# Antibody substitutions against a DUF255 domain-containing protein

Target, from Pedobacter frigiditerrae: MKYLLIVMLMISSLSSKAQKIYSFNQLDSLQNIEKKNIIVFVSASWCNYCKAMDETVFKEPAIIKLLDQQYYFVELNAEDQTPIVYQNHKFSFNPSLGFHEMAIILANKQKLTFPSIYILTNANEILYQHKGFIKATNLFKVLNNIKY

Starting antibody Fv: VH: DVQLQESGPSLVKPSQTLSLTCSVTGDSISSDTWSWIRKFPGNRLEYMGYVNDDDETHYNPSLKSRISITRDTSKNQYYLDLNSVTTEDTATYYCANTYSFYWGQGTLVTVSA VL: DIVLTQSPATLSVTPGNSVSLSCRASQSIFIALHWYQQKSHESPRLLIKAASTLASGIPSRFSGSGSGTDFTLSINSVETEDFGMYFCQQDFYLVDTFGGGTKLEIK

Computed backbone of the complex, before any changes:
Amino acid sequence: MKYLLIVMLMISSLSSKAQKIYSFNQLDSLQNIEKKNIIVFVSASWCNYCKAMDETVFKEPAIIKLLDQQYYFVELNAEDQTPIVYQNHKFSFNPSLGFHEMAIILANKQKLTFPSIYILTNANEILYQHKGFIKATNLFKVLNNIKY
Amino acid sequence: DVQLQESGPSLVKPSQTLSLTCSVTGDSISSDTWSWIRKFPGNRLEYMGYVNDDDETHYNPSLKSRISITRDTSKNQYYLDLNSVTTEDTATYYCANTYSFYWGQGTLVTVSA
Amino acid sequence: DIVLTQSPATLSVTPGNSVSLSCRASQSIFIALHWYQQKSHESPRLLIKAASTLASGIPSRFSGSGSGTDFTLSINSVETEDFGMYFCQQDFYLVDTFGGGTKLEIK
């Protein structure tokens, strides 16, 4: 009984870790080590629903565990002016449109909405997209149903 | 399966407006992005523009003052209007969903006096 | 505008031989390059999406490669049904462009 309680407490303590967040700039190196699907959270600094997802959905222990095991989680601020170098291409901020090219390209001519979620393979195939806020329970179902 | 079908006149006189309809079956046009593309004699393809899931449009700059693309989600249709046509607008016109790579069969429109 | 230059304009090949078709972009388009076949009186048929992904139902003798500005469509062991026009398309930004096409014909 004591040993099982200690193990359960240790597992619970591990699951309370903060969500690991990567940048697109890190993905090439990471994919060379271990190939995983990518989840991209597209946000803007003024977006209250984006902040709400950061403070709730991406803090859920079940979401954190699933993302750590099966995905590279990337947060993309659509108004960030810092270039992204990904798979031998430099993606830059587009001053005419007021957004980063990566956000524009992910939206694929559709309305750019914040927040947005994209799930990609390591070959950049879009497996899932969602516009707007998504609850943790619904996101968990999506993440758990996608196979690498 | 998703199917796209162009309909409209096959002959239009110069200076008139060319109006085409794309009827979509097998999916709803309320989401995604819907395009018009034309193929000229001599096999040159030109992207004309799109209407998206929020009725936002973007047009090829070469056509910007003459083109209008609209949709009617209740009919599951979207439309092309090309104003002030000339014989150089003679082409096969396609409706297409370029996100999912669906194309209509194409309709030849001849602009002739 | 992003200009796509296809070469050669015409390619004559004996069935059973392999060929490569070129598409070059005037500026980098990452992997946002798609390949189509169009036979007479037909709609364009998607062969390759995103530079290298084989479209559903397309024979494995077709393959695509490249990124940035230089892209190649390869056909291993050309079959008689492969003759026709081949186009590349880019959709990197909001206005797509197409290459001028390559006609694949029997030698």
């Amino acid at each position: 009984m004591k040993y099982l309680l200690i193990v359960m407490l240790m597992i619970s303590s591990l699951s309370s870790k903060a969500q690991k967040i990567y940048s697109f700039n890190q993905l090439d190196s990471l994919q060379n080590i271990e190939k995983k699907n990518i989840i991209v959270f597209v946000s803007a600094s003024w977006c209250n629903y984006c902040k709400a997802m950061d403070e709730t959905v991406f803090k859920e222990p079940a979401i954190i565990k699933l993302l750590d095991q099966q995905y590279y989680f990337v947060e993309l601020n659509a108004e960030d002016q810092t270039p992204i170098v990904y798979q031998n291409h430099k993606f830059s901020f587009n001053p005419s449109l007021g957004f980063h090219e990566m956000a524009i390209i992910l939206a694929n001519k559709q309305k750019l909405t914040f927040p947005s979620i994209y799930i990609l393979t390591n070959a950049n195939e879009i497996l899932y997209q969602h516009k707007g806020f998504i609850k943790a329970t619904n996101l968990f179902k999506v993440l758990n149903n996608i196979k690498y | 399966d998703v199917q796209l079908q162009e309909s409209g006149p096959s002959l239009v006189k110069p200076s008139q407006t060319l109006s085409l309809t794309c009827s979509v079956t097998g999916d709803s046009i309320s989401s995604d992005t819907w395009s018009w593309i034309r193929k000229f004699p001599g096999n040159r393809l030109e992207y004309m523009g799109y209407v998206n899931d929020d009725d936002e449009t973007h047009y090829n700059p070469s056509l910007k003052s003459r083109i209008s693309i609209t949709r009617d989600t209740s009919k599951n249709q979207y439309y092309l209007d090309l104003n002030s046509v000339t014989t150089e607008d003679t082409a096969t016109y396609y409706c297409a969903n370029t996100y999912s790579f669906y194309w209509g069969q194409g309709t030849l429109v001849t602009v002739s006096a | 505008d992003i200009v796509l230059t296809q070469s050669p304009a015409t390619l004559s090949v004996t069935p059973g031989n392999s060929v490569s078709l070129s598409c070059r972009a005037s500026q980098s388009i990452f992997i946002a390059l798609h390949w189509y076949q169009q036979k007479s009186h037909e709609s364009p048929r998607l062969l390759i999406k995103a530079a290298s992904t084989l479209a559903s139902g397309i024979p494995s003798r077709f393959s695509g490669s490249g990124s940035g500005t230089d892209f190649t469509l390869s056909i291993n062991s050309v079959e008689t049904e492969d003759f026709g026009m081949y186009f590349c398309q880019q959709d990197f930004y909001l206005v797509d462009t197409f290459g001028g096409g390559t006609k694949l014909e029997i030698k």

The heavy chain initially meets the target's Asn108–Lys111 loop and Lys131. The light chain reaches target Lys109, Asn124, helical Glu101 and Ile105, and an aromatic patch of Tyr86, His89 and Phe91.

All structures and binding changes here are computed predictions, not measurements. Numbering is sequential along each chain.

## Heavy-chain p.Tyr99Asn

Problem: What happens when an amide replaces this CDR-H3 ring?

Solution: The modelled interface improves, and this becomes the working design. Tyrosine rests against target Asn108, whereas asparagine hydrogen-bonds to its backbone, plausibly suiting this polar loop better.

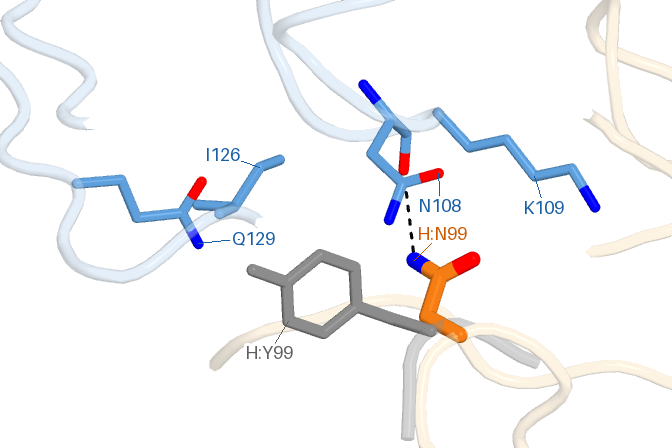
Heavy-chain p.Tyr99Asn (old side chain gray, new orange) beside target Asn108 and Lys109 (blue). The close-ups each come from a single predicted structure, whose polar contacts are dashed; the text goes by what most predictions agree on, which may be fewer bonds.

## Heavy-chain p.Asp32Gly/p.Thr33Val/p.Asn52Glu

Problem: How do these CDR-H1 and CDR-H2 substitutions fare?

Solution: They are expected to hurt and are dropped. Heavy-chain positions 32 and 33 keep their contacts. Glutamate shifts position 52's hydrogen bond from the backbone of target Lys109 to that of Lys111, perhaps displacing heavy-chain Asp53, which loses its bond there.

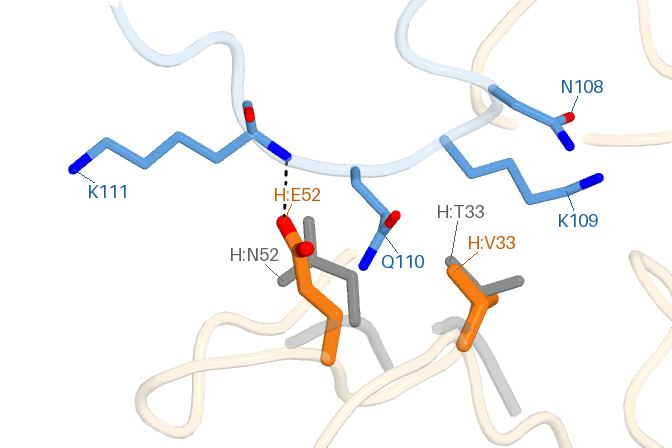
Heavy-chain p.Thr33Val/p.Asn52Glu beside target Asn108–Lys111.

## Heavy-chain p.Asn52Asp/p.His58Asn, light-chain p.Asp96Ala

Problem: What if CDR-H2 gains an acid and CDR-L3 loses one?

Solution: The modelled interface deteriorates sharply, so the working design stays. Heavy-chain Asn52 and light-chain Asp96 previously engage target Lys109, but the mutant cannot be placed reliably, leaving the cause unclear.

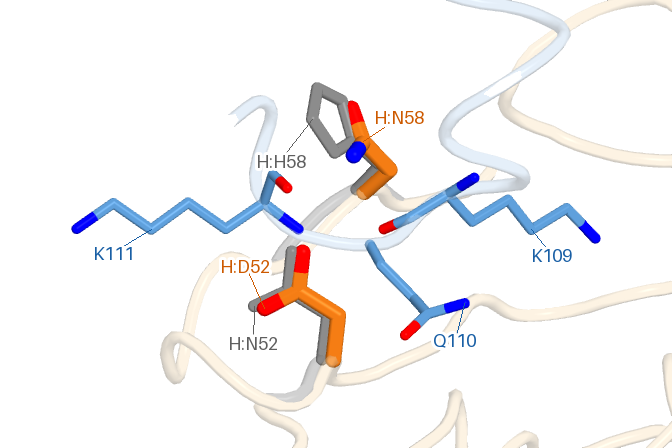
Heavy-chain p.Asn52Asp/p.His58Asn overlaid on the earlier pose, beside target Lys109–Lys111.

## Heavy-chain p.Thr33Val/p.His58Tyr, light-chain p.Ile31Thr

Problem: What follows from changing CDR-H1, CDR-H2 and CDR-L1 together?

Solution: The combination is expected to help and is kept. Light-chain Thr31 hydrogen-bonds to target Asn124, which isoleucine only grazes. Valine preserves packing against target Lys109 and Gln110, while neither residue at heavy-chain 58 makes lasting contact. The new bond may contribute, but no substitution is tested alone.

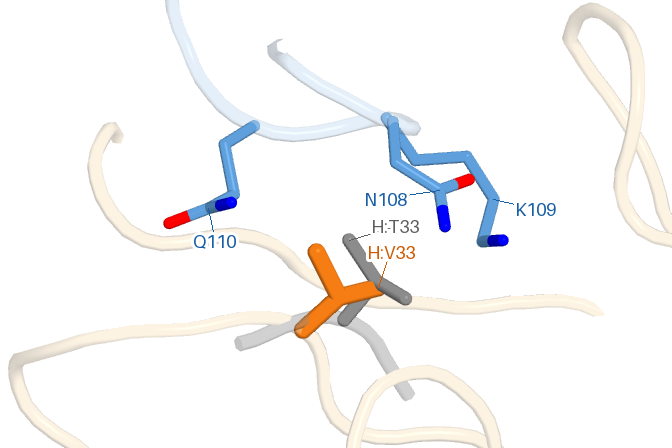
Heavy-chain p.Thr33Val beside target Asn108–Gln110.

## Heavy-chain p.Val33Phe, light-chain p.Thr31Gly/p.Asp96Ala

Problem: What if one side chain grows while two shrink?

Solution: The modelled interface deteriorates greatly, and the mutant is discarded. Phenylalanine keeps target Lys109 but loses Gln110, glycine gives up the Asn124 bond, and alanine the Lys109 salt bridge. Any of these could contribute.

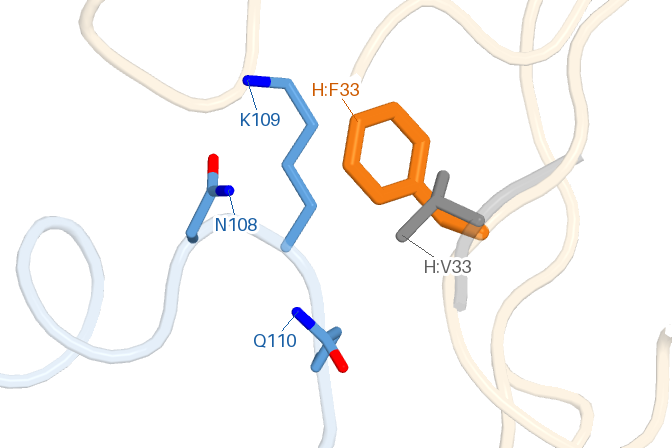
Heavy-chain p.Val33Phe beside target Asn108–Gln110, with the old binder overlaid on the new pose.

## Light-chain p.Tyr93Thr

Problem: How does a smaller hydroxyl-bearing residue fare in CDR-L3?

Solution: It is expected to hurt, so tyrosine stays. Tyrosine lies against target Glu101, Ile104 and Ile105 and hydrogen-bonds to Asn94. Threonine merely brushes target Lys109 and is probably too short to reach the helix.

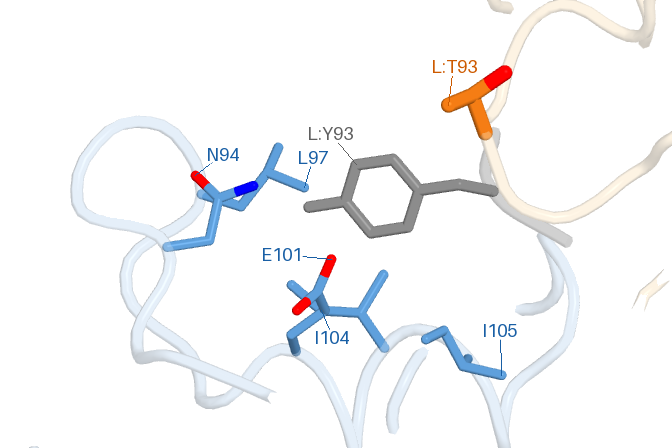
Light-chain p.Tyr93Thr with target Asn94, Glu101, Ile104 and Ile105.

## Heavy-chain p.Tyr50Leu, light-chain p.Phe30Asp/p.Asp91Tyr

Problem: What does redistributing rings among CDR-H2, CDR-L1 and CDR-L3 do?

Solution: The modelled interface deteriorates markedly, and nothing is kept. The original residues meet target Lys109, the aromatic patch and Asn108. Their replacements land around target Ser45–Lys51, a different pose that obscures individual effects.

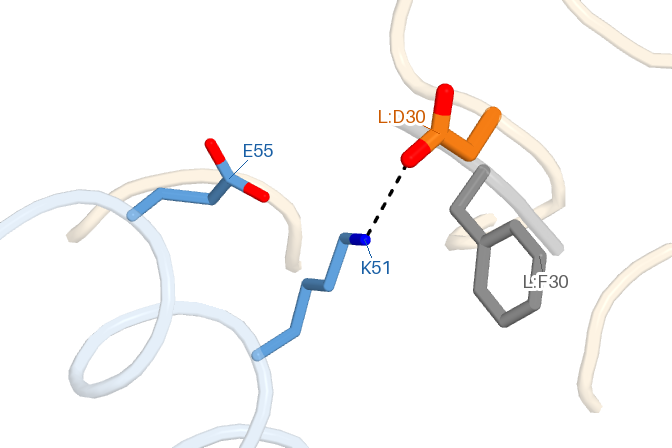
Light-chain p.Phe30Asp beside target Lys51 and Glu55, with the old binder overlaid on the new pose.

## Light-chain p.Ala50Ser/p.Thr53Asp/p.Tyr93Lys

Problem: How does added polarity in CDR-L2 and CDR-L3 fare?

Solution: It is expected to hurt badly and is dropped. Lysine trades tyrosine's helix packing for a salt bridge to target Glu101. Both CDR-L2 positions lose touch with target Glu125, which may repel the new aspartate.

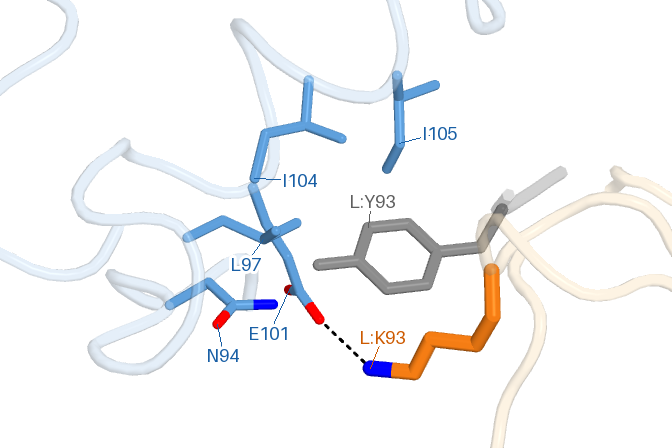
Light-chain p.Tyr93Lys with target Glu101, Ile104 and Ile105.

## Light-chain p.Thr53Asn

Problem: What does a neutral amide do at this CDR-L2 position?

Solution: The modelled interface improves, and asparagine joins the working design. It retains threonine's packing against target Glu125 and adds a hydrogen bond to the Ala123 backbone, probably through its longer reach.

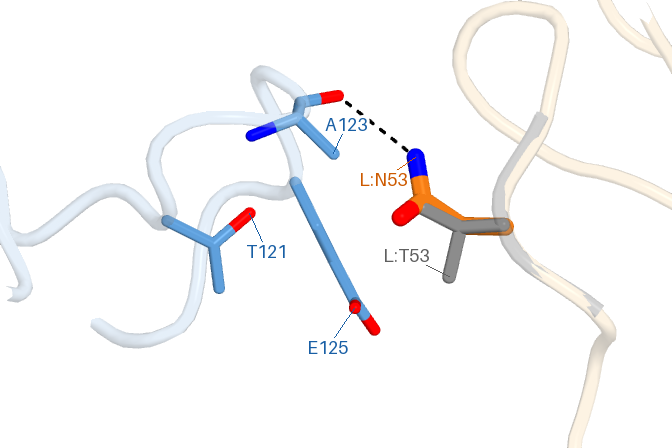
Light-chain p.Thr53Asn beside target Ala123 and Glu125.

## Light-chain p.Phe30Leu

Problem: How does leucine compare with this CDR-L1 ring?

Solution: It is expected to hurt greatly, so phenylalanine remains. The ring touches target Tyr86, Gln87, His89, Phe91 and Asn124, while leucine keeps only Gln87. Hydrophobicity alone seems insufficient for this aromatic patch.

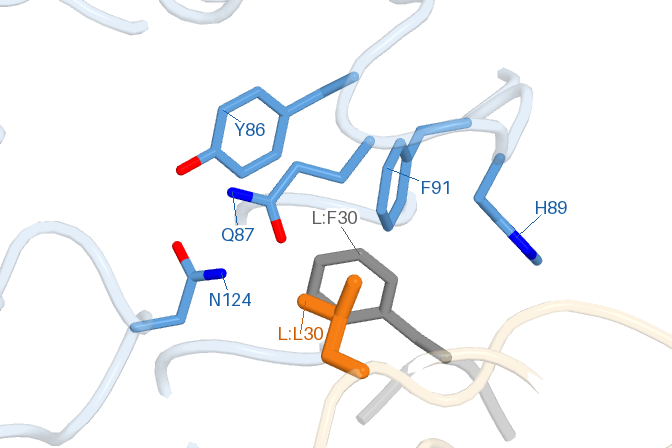
Light-chain p.Phe30Leu with target Tyr86, Gln87, His89 and Phe91.

## Light-chain p.Phe30Ser

Problem: What about a small polar residue there?

Solution: The modelled interface deteriorates severely, and serine is rejected. No dependable pose emerges, though losing the ring's packing is a likely cause.

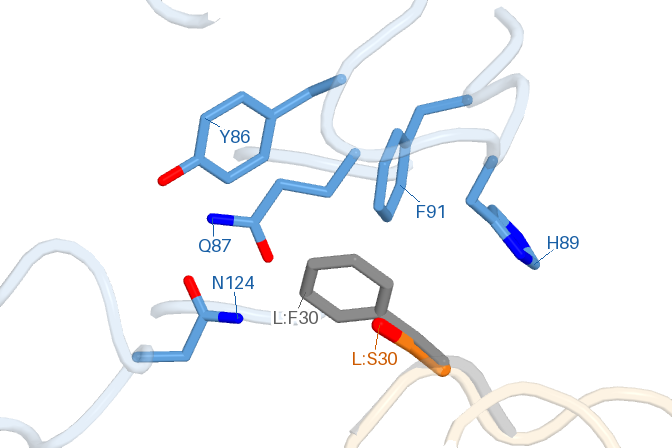
Light-chain p.Phe30Ser overlaid on the earlier pose, with target Tyr86, His89 and Phe91.

## Light-chain p.Asp96Thr

Problem: What happens when only this CDR-L3 acid is replaced?

Solution: Predicted binding is essentially unchanged, and aspartate stays. Its salt bridge to target Lys109 gives way to a glancing contact, suggesting that the bridge is dispensable.

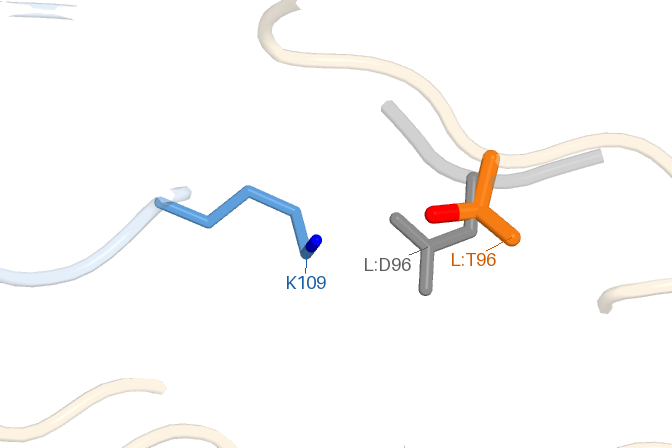
Light-chain p.Asp96Thr beside target Lys109.

## Heavy-chain p.Asp53Leu/p.Asp54Trp, light-chain p.Asp96Arg

Problem: What if CDR-H2 and CDR-L3 acids turn hydrophobic or basic?

Solution: This is expected to hurt severely and is discarded. The aspartates pair with target Lys131, Lys111 and Lys109, respectively. The mutant's placement is uncertain, but lost charge complementarity is a plausible explanation.

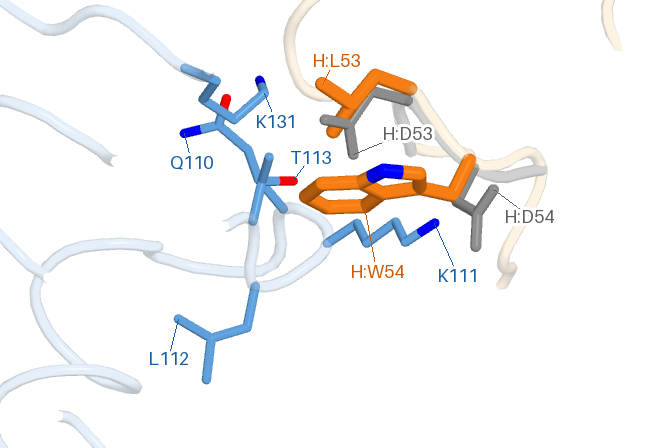
Heavy-chain p.Asp53Leu/p.Asp54Trp overlaid on the earlier pose, with target Lys111 and Lys131.

## Heavy-chain p.Asp53Tyr

Problem: How does a ring compare with this CDR-H2 acid?

Solution: The modelled interface deteriorates, so aspartate is retained. Tyrosine keeps the contact with target Gln110 and the Lys111 backbone bond but loses the Lys131 salt bridge, which probably matters.

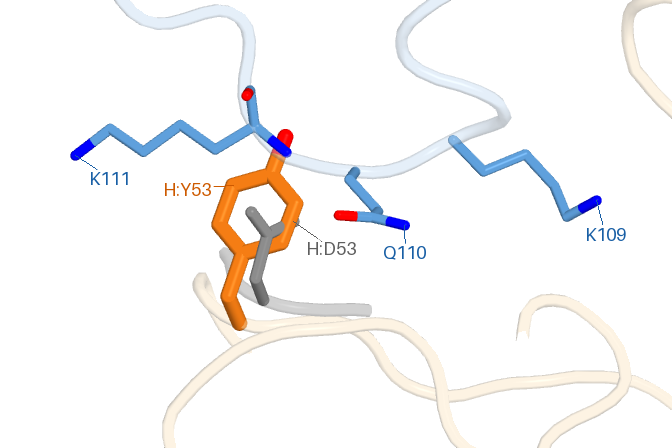
Heavy-chain p.Asp53Tyr beside target Lys109–Lys111, with the old binder overlaid on the new pose.

## Heavy-chain p.Val33Ile, light-chain p.Leu94Ile/p.Asp96Tyr

Problem: What does reshaping side chains in CDR-H1 and CDR-L3 do?

Solution: It is expected to hurt greatly, and the working design stands. Heavy-chain position 33 loses target Gln110, light-chain 94 loses target Leu97, and tyrosine meets target Lys109 without a salt bridge. Crowding around that lysine may contribute.

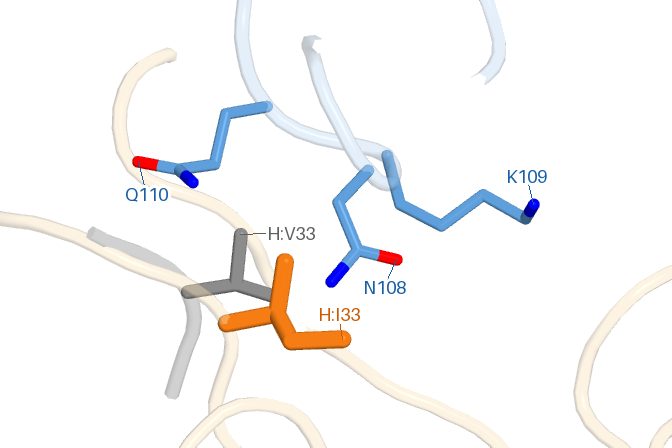
Heavy-chain p.Val33Ile beside target Asn108–Gln110.

## Heavy-chain p.Thr33Val/p.His58Tyr/p.Tyr99Asn, light-chain p.Ile31Thr/p.Thr53Asn

These substitutions give the best design overall, with a modelled interface far better than the starting one.

Final sequence: VH: DVQLQESGPSLVKPSQTLSLTCSVTGDSISSDVWSWIRKFPGNRLEYMGYVNDDDETYYNPSLKSRISITRDTSKNQYYLDLNSVTTEDTATYYCANTNSFYWGQGTLVTVSA VL: DIVLTQSPATLSVTPGNSVSLSCRASQSIFTALHWYQQKSHESPRLLIKAASNLASGIPSRFSGSGSGTDFTLSINSVETEDFGMYFCQQDFYLVDTFGGGTKLEIK

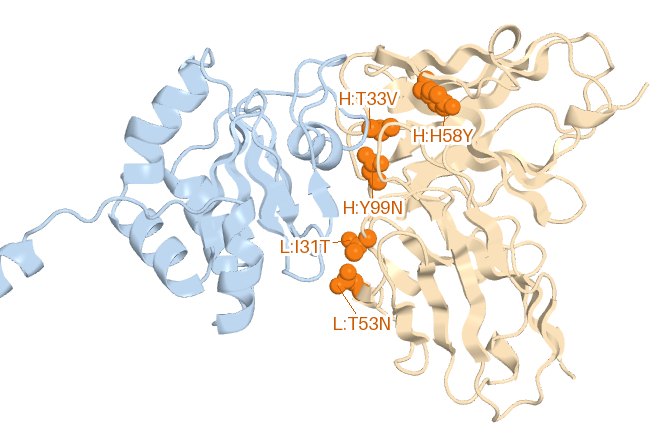
The final complex, with the target pale blue, the binder pale orange and substituted side chains as orange spheres.

The predictions favor aromatic rings at light-chain 30, against the target's aromatic patch, and light-chain 93, against its helix. They also favor aspartates at heavy-chain 53 and probably 54, facing target Lys131 and Lys111.

Neutral hydrogen-bonding groups appear to suit the polar loops: heavy-chain Asn99 for target Asn108, light-chain Asn53 for target Ala123 and, less certainly, light-chain Thr31 for target Asn124. Light-chain 96 tolerates threonine.

The predictions argue against replacing the two rings or stripping acids from CDR-H2. Extra bulk at heavy-chain 33 also looks unfavorable, although that evidence comes only from combined substitutions.